User: The target is holo-[acyl-carrier-protein] synthase from unclassified Gammaproteobacteria.

Target sequence: MIVGIGVDIVQVSRVEHLIDKWGEKFALRILSDEELSSFSGNKIQTNFLSKQFAAKEAVSKALGTGLKGIRLSEISVLRDKKGKPFVKFSGRAAVEALVVGAKYVHVSIADERDYAIAYVIIDK

Starting minibinder: QYYPVELVVEATKKAVKKAYKEGNKDLRKAKIYVPFYAEDYESESEGEEWKSEVKSKLKKFFKENGYPEIEIDFSQ

Predicted starting complex, target first:
């Protein structure tokens, strides 16, 4: 049974502006510790952050909560050995996932020229 | 208005197709949360017109593919 379907689109130039304004503080606010350790060094760039931001927003939409009471860092979007994205929850996001009975989280992330796009299906 | 209607519609079509392929085929109680950001000066009527156009295109897609009328939510 489907809990929810979330779609999000993030303008890359908006993320670039936030990085220009906040520097590393932007990435540290968005990324979990696990994401930071997995993608450290030269992997953290505007394009990557745009994809993570879109994916986390889409997950929060699919939960049905949006980001109310949830930090983006509580939704980890990681990659397996084959590069397939998968999701881990922590903190308040984990509580909300349990409340709605989220069992499977299916994430797709794509680039278009000026946008990062994510769509998420959450199953019981 | 940051997002072209067609970009949102195509991303949403992909999400629905994936949900049918991967999940339960009963989408009658499912809800689709679609981005809408009124962060700039956008008149209320322009935003509603944009939402109406997205809904219209998605309703057509649902009908043409035999999907139910899935609820579309812009508030998240």
């Amino acid at each position: 049974m489907i809990v929810g379907i979330g779609v999000d689109i993030v303008q890359v130039s908006r993320v670039e502006h936030l990085i220009d304004k906040w520097g590393e503080k932007f990435a540290l606010r968005i990324l979990s510790d696990e994401e930071l350790s997995s993608f450290s060094g030269n992997k953290i760039q505007t394009n990557f952050l745009s994809k993570q931001f879109a994916a986390k927003e889409a997950v929060s939409k699919a939960l049905g909560t949006g980001l109310k009471g949830i930090r983006l860092s509580e939704i980890s979007v990681l990659r397996d050995k084959k590069g397939k994205p998968f999701v881990k929850f922590s903190g308040r996001a984990a509580v909300e996932a349990l409340v709605v009975g989220a069992k499977y989280v299916h994430v797709s992330i794509a680039d278009e020229r000026d946008y990062a796009i994510a769509y998420v299906i959450i199953d019981k | 208005q940051y997002y072209p209607v067609e970009l949102v519609v195509e991303a949403t079509k992909k999400a629905v197709k994936k949900a049918y392929k991967e999940g339960n085929k009963d989408l009658r109680k499912a809800k689709i949360y679609v981005p809408f950001y009124a962060e700039d000066y956008e008149s209320e009527s322009e935003g509603e017109e944009w939402k109406s156009e997205v809904k219209s295109k998605l309703k057509k897609f649902f009908k043409e593919n035999g999907y139910p009328e899935i609820e579309i939510d812009f508030s998240q």

Every structure and outcome here comes from prediction, with no affinity measured. What does the binder swap A11->E do?

Advisor: A11->E is predicted to diminish binding sharply. In the binder's first helix, A11 lightly contacts target V7, I117 and Y119, and with glutamate the binder cannot be placed reliably. A larger, charged side chain probably fits poorly against this hydrophobic patch. The starting design remains the template, the sequence on which swaps are made.

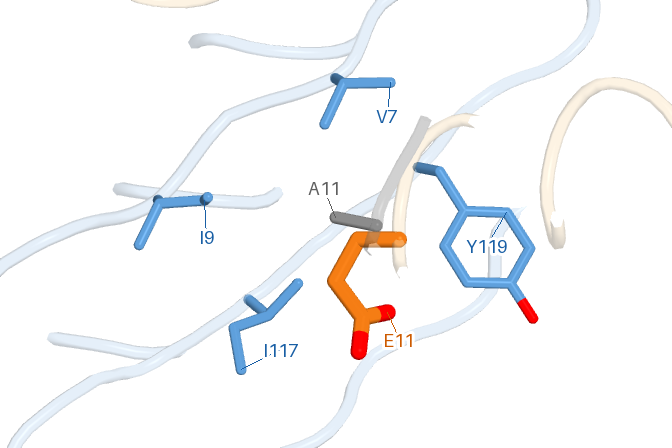
A11->E is shown with the old side chain in gray, the new one in orange, and target V7, I9, I117 and Y119 in blue. In every panel, a dashed line is a polar contact in that particular model; the discussion ignores those that don't recur across predictions.

User: What about L7->M, in the same helix?

Advisor: This variant is a poorer predicted binder. Both side chains rest against target I9 and Y115, but binder Q76 loses contacts with target K61 and G66. Branched leucine may fit better than flexible methionine, though the local contacts do not explain the difference.

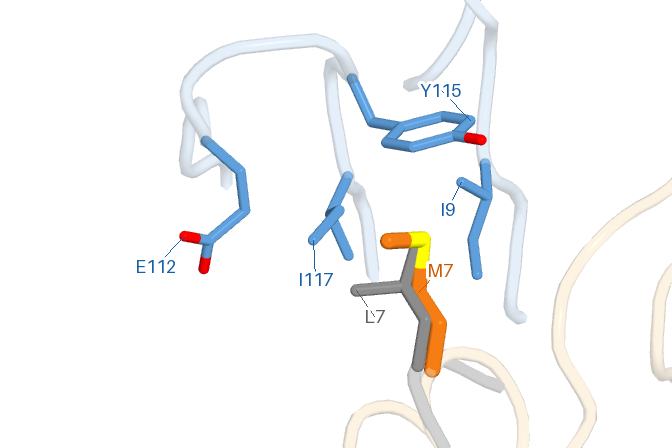
L7->M is shown with target I9, E112, Y115 and I117.

User: How does I32->P fare?

Advisor: It is predicted to weaken binding. I32 lies against target I5, in a binder strand that pairs with the target's backbone. The variant has no dependable docked position, plausibly because proline restricts the backbone and lacks the amide hydrogen that strands use for pairing.

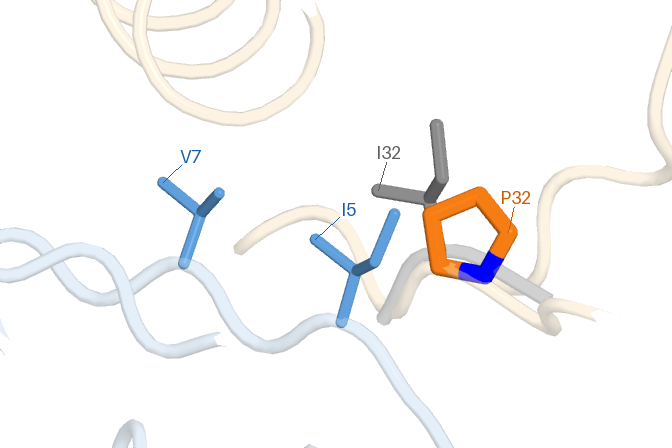
I32->P appears beside target I5 and V7.

User: And P4->W, near the binder's N-terminus?

Advisor: The variant is expected to be a weaker binder. P4 sits in a loop against target Y115, whereas tryptophan leaves the binding arrangement uncertain. Either the added bulk or the loss of proline's rigidity could be responsible.

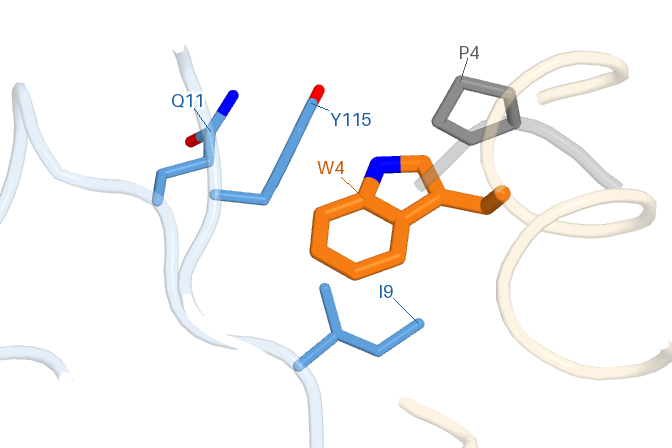
P4->W is drawn with target I9, Q11 and Y115.

User: What happens next door with Y3->L?

Advisor: Y3->L is predicted to boost binding greatly, and this variant becomes the template. Tyrosine contacts target I9 and Y115 and hydrogen-bonds to the I9 backbone. Leucine keeps the nonpolar contacts, while binder Y37 now bonds to that backbone. The smaller side chain may let the loop settle more comfortably.

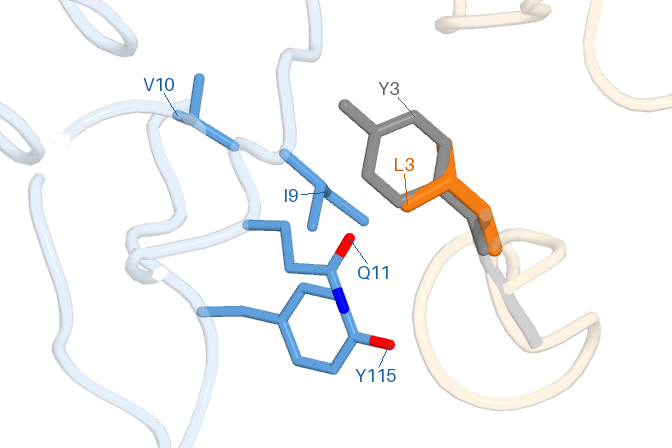
Y3->L is shown among target I9, V10, Q11 and Y115.

User: What does V34->L do on that template?

Advisor: It is predicted to strengthen binding and is carried forward along with L3. Just past the binder's pairing strand, both valine and leucine contact target V7, and the variant gains a salt bridge between binder D40 and target R14. Leucine's longer reach may improve the fit and reposition the following loop.

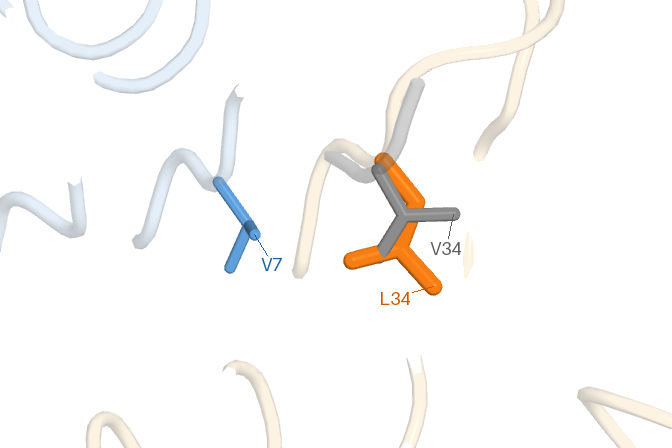
V34->L appears next to target V7.

User: How about L7->S?

Advisor: This is a much poorer predicted binder. In the current template, L7 nestles among target I9, E112, Y115 and I117, while serine only grazes I9 and E112. Binder L3 also loses target Y115. Together with the methionine result, this suggests that both leucine's hydrophobic bulk and its shape matter.

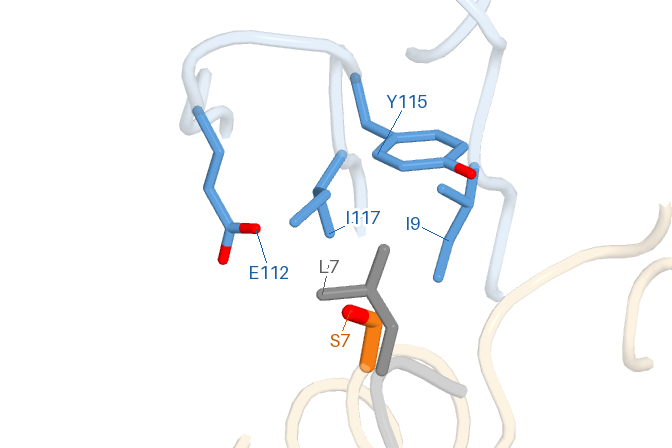
L7->S is drawn with target I9, E112, Y115 and I117.

User: What comes of V8->H?

Advisor: It is predicted to weaken binding substantially. Either residue at this helix position touches target I9, but with histidine, binder P35 trades target V7 for K61, and binder E22 loses target H106. The larger, more polar ring probably shifts how the binder sits.

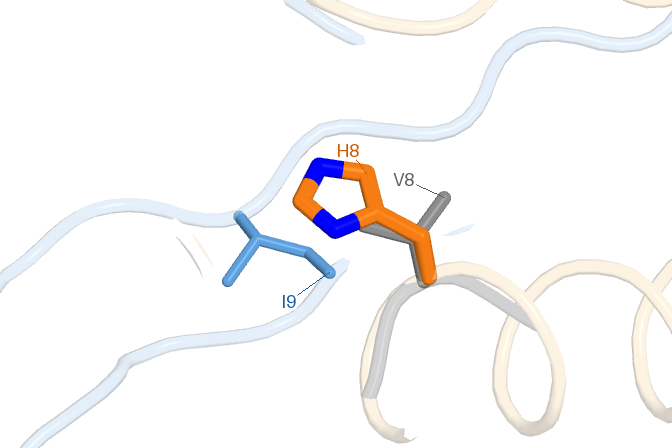
V8->H is shown beside target I9.

User: And L27->M, in the loop before the binder's strand?

Advisor: The variant is expected to be a weaker binder. Leucine only brushes target I2, whereas methionine lies against I2 and I5, and binder N24 gains contact with target M1. The contacts do not explain the outcome, since this variant touches more of the target yet fares worse.

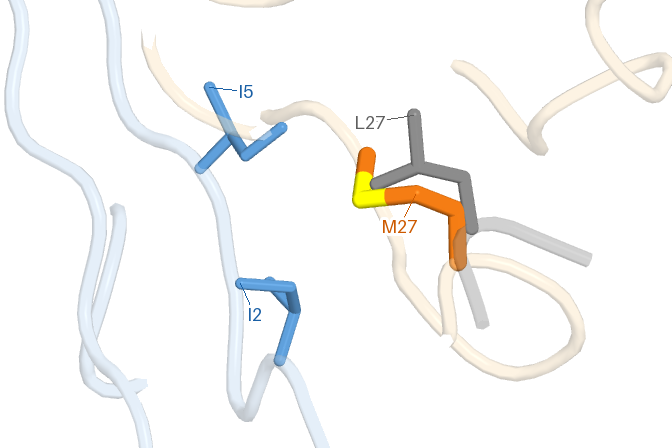
L27->M appears with target I2 and I5.

User: What does L3->W do?

Advisor: It is predicted to diminish binding greatly. Tryptophan keeps leucine's contacts with target I9 and Y115 and adds V10 and Q11. However, binder P4, V8 and E22 lose their contacts with target Y115, I9 and H106, respectively. The large ring seems to make room for itself at the expense of other positions.

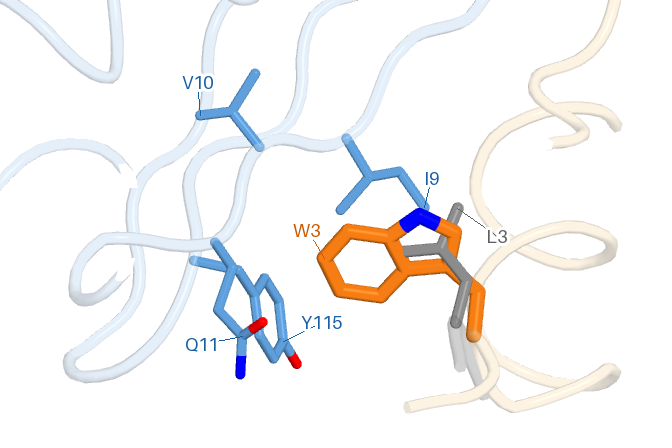
L3->W is drawn among target I9, V10, Q11 and Y115.

User: What about Q76->R, at the binder's C-terminus?

Advisor: Predicted binding is about the same, so the template keeps Q76. Glutamine contacts target K61 and hydrogen-bonds to the backbone of target G66, while arginine bonds to the backbone of target G64. One long polar side chain can apparently stand in for another along this target loop.

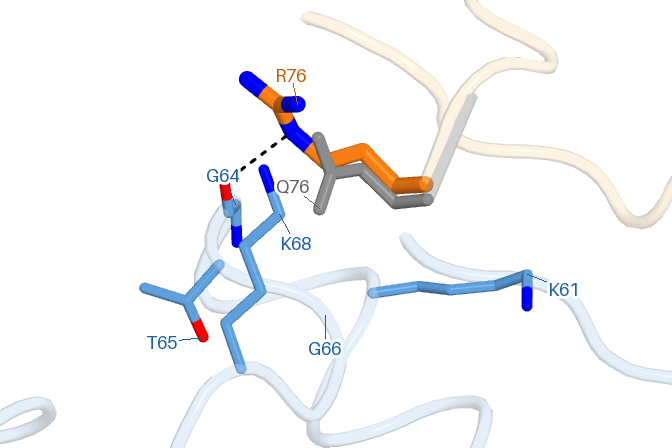
Q76->R is shown with target K61, G64, T65, G66 and K68.

User: How does L3->D compare with the template?

Advisor: It leaves predicted binding essentially unchanged, and L3 stays. Aspartate gives up target I9 and Y115 and makes no lasting contact, while binder K18 and P35 gain contacts with target H106 and I9, respectively. Leucine's advantage over tyrosine and tryptophan may therefore owe more to the absence of a bulky ring than to its own contacts.

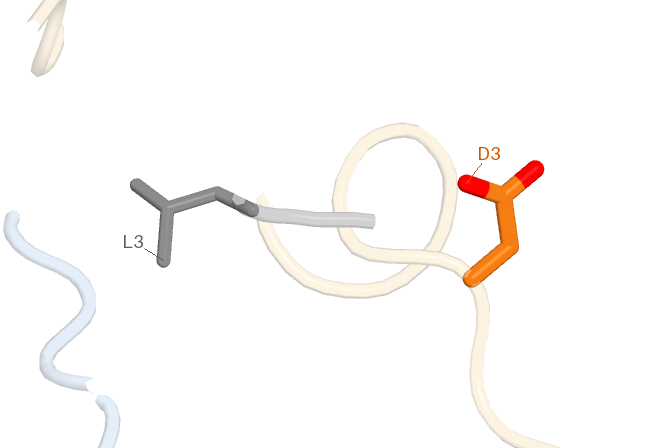
L3->D is shown with the old binder laid onto the new pose and no target residue close enough to draw.

User: What happens with K14->E, in the first helix?

Advisor: This variant is a better predicted binder and becomes the template, retaining L3 and L34. Lysine lies against target Y119, which glutamate only skims. Elsewhere, binder A19 meets target I5, binder K29 meets target M1, and binder A30 forms a backbone hydrogen bond with target I2. The benefit may be indirect, through longer strand pairing.

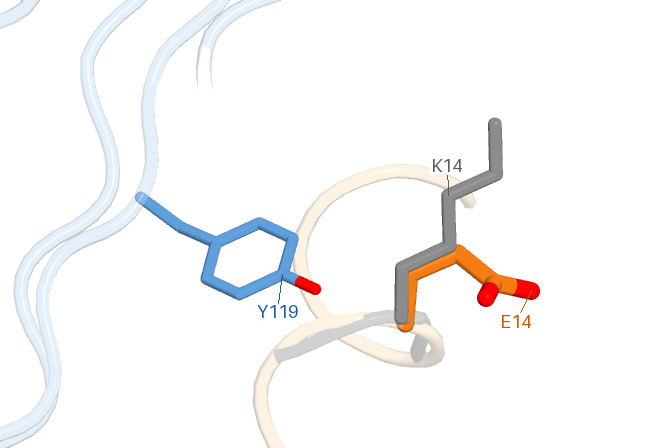
K14->E appears beside target Y119.

User: And K29->E?

Advisor: It is predicted to diminish binding. In the loop leading into the binder's strand, lysine rests on target M1, but glutamate hardly reaches it. The backbone bond between binder A30 and target I2 also disappears. Lysine's long hydrocarbon segment may help hold this end of the pairing in place.

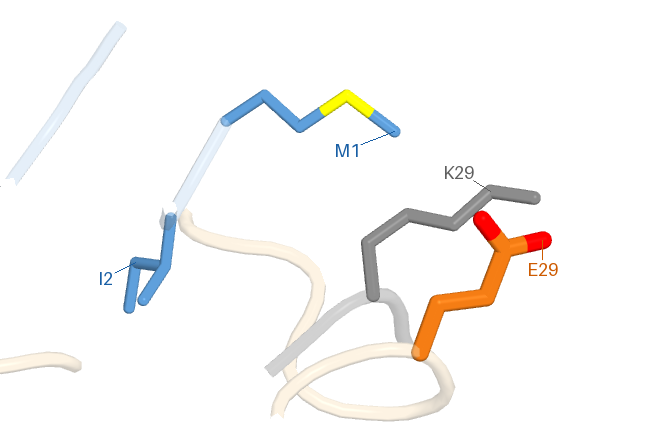
K29->E is drawn with target M1 and I2.

User: What is the effect of Y37->R?

Advisor: The variant is expected to bind about as well as the template, which keeps Y37. This loop tyrosine hydrogen-bonds to the backbone of target I9, whereas arginine sits near the similarly charged target R14. That looks unfavorable, so the contacts do not account for the result, but the hydrogen bond appears dispensable.

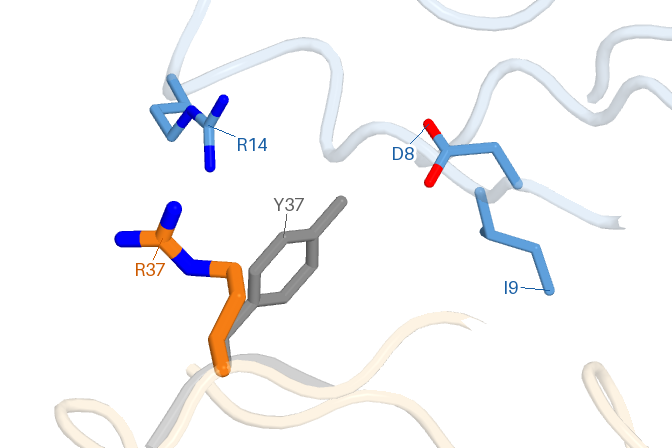
Y37->R is shown with target D8, I9 and R14.

User: What does I32->P do on the current template?

Advisor: Here it is predicted to weaken binding severely. Proline still touches target I5, as isoleucine does, but binder L27 and K29 lose target I2 and M1, and binder A30 loses its backbone bond to target I2. As on the starting design, proline probably distorts the strand, and keeping a side-chain contact does not compensate.

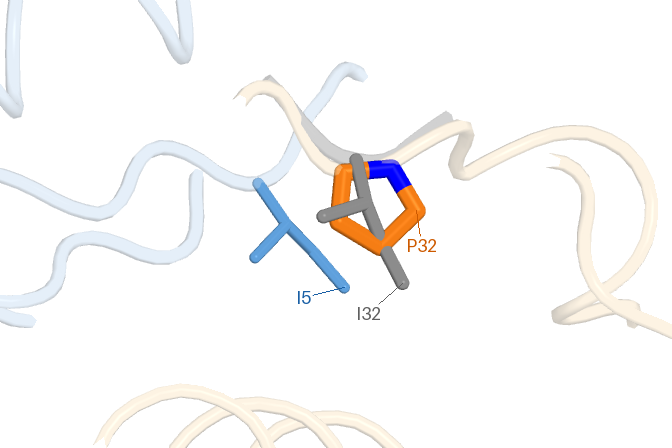
I32->P appears next to target I5.

User: How about A19->I?

Advisor: This is expected to be a far weaker binder. Both residues contact target I2, I5 and I121, but along the same helix, binder L7 loses target I9 and I117, and binder E22 loses target H106. Alanine probably already fills the space, so isoleucine may lever the helix away.

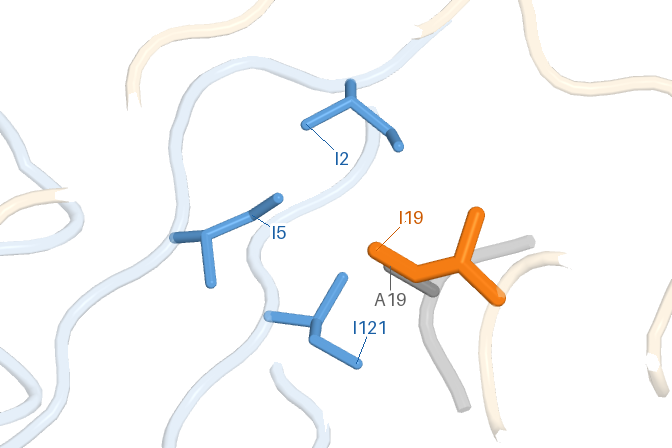
A19->I is drawn among target I2, I5 and I121.

User: What does T12->I do?

Advisor: It is predicted to diminish binding markedly. T12, also in the first helix, makes only glancing contact with target V7, and the variant cannot be docked with confidence. Although isoleucine matches valine's nonpolar character, its extra bulk or the missing hydroxyl may disturb the helix's position.

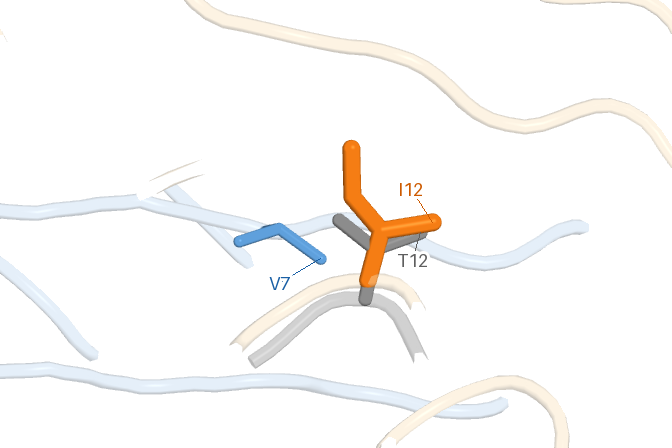
T12->I is shown beside target V7.

User: And Q76->N?

Advisor: The variant is a poorer predicted binder. In this template, glutamine lies along target K61, G64, T65 and G66 and bonds to the G66 backbone. Asparagine instead hydrogen-bonds to K61, and binder A30 and K31 lose backbone bonds to target I2 and V3. Since arginine is tolerated, side-chain length may matter here.

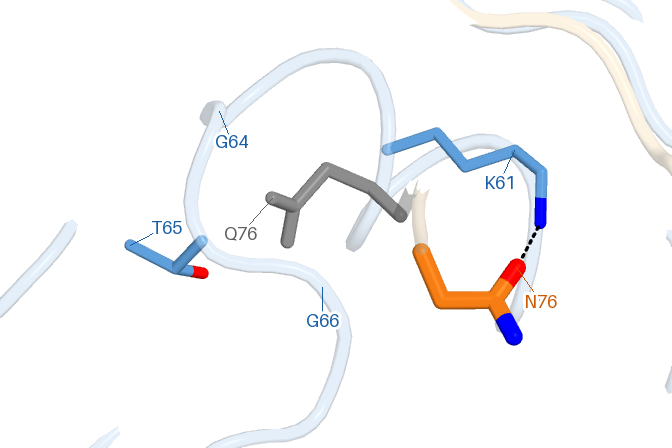
Q76->N appears with target K61, G64, T65 and G66.

User: Which design is best overall?

Advisor: The template carrying Y3->L/K14->E/V34->L, which is expected to be a much stronger binder than the starting design and has a confidently predicted interface.

Its sequence is: QYLPVELVVEATKEAVKKAYKEGNKDLRKAKIYLPFYAEDYESESEGEEWKSEVKSKLKKFFKENGYPEIEIDFSQ

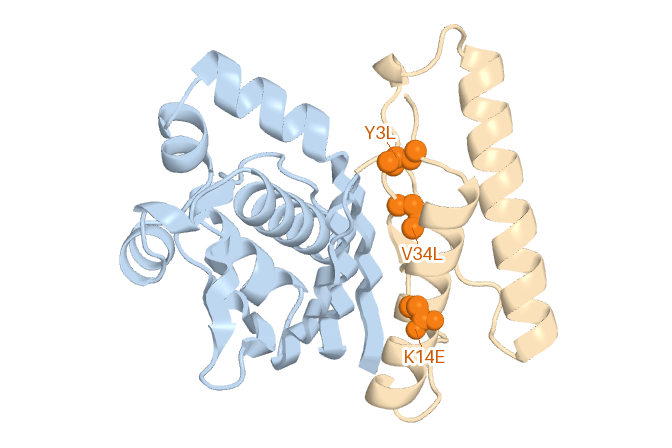
The whole final complex shows the target in pale blue and the binder in pale orange, with the side chains from Y3->L/K14->E/V34->L as orange spheres.

User: What does this target want from a binder?

Advisor: The predictions favor a binder that pairs with the target's N-terminal strand and covers the adjoining hydrophobic surface with a helix. Binder A30, K31 and Y33 supply backbone hydrogen bonds along target I2, V3, I5 and V7. Around them, the preferred side chains are lysine at 29 against target M1, isoleucine at 32 against target I5, and leucine at 34 against target V7.

On the helix, they favor leucine at 7 and valine at 8 over target I9, with small residues at the seemingly tight positions: alanine at 11 and 19, and threonine at 12. Glutamate is preferred to lysine at 14. In the binder's loops, position 3 does best with nonaromatic leucine or aspartate, position 4 with proline, and position 76 with a long polar side chain, while position 37 accepts tyrosine or arginine.

The predictions argue against proline at 32, large rings at 3, 4 or 8, glutamate at 11 or 29, isoleucine at 12 or 19, serine at 7, and methionine at 7 or 27. They favor side chains that preserve the fit of the whole helix and strand, since added local contact can accompany weaker predicted binding.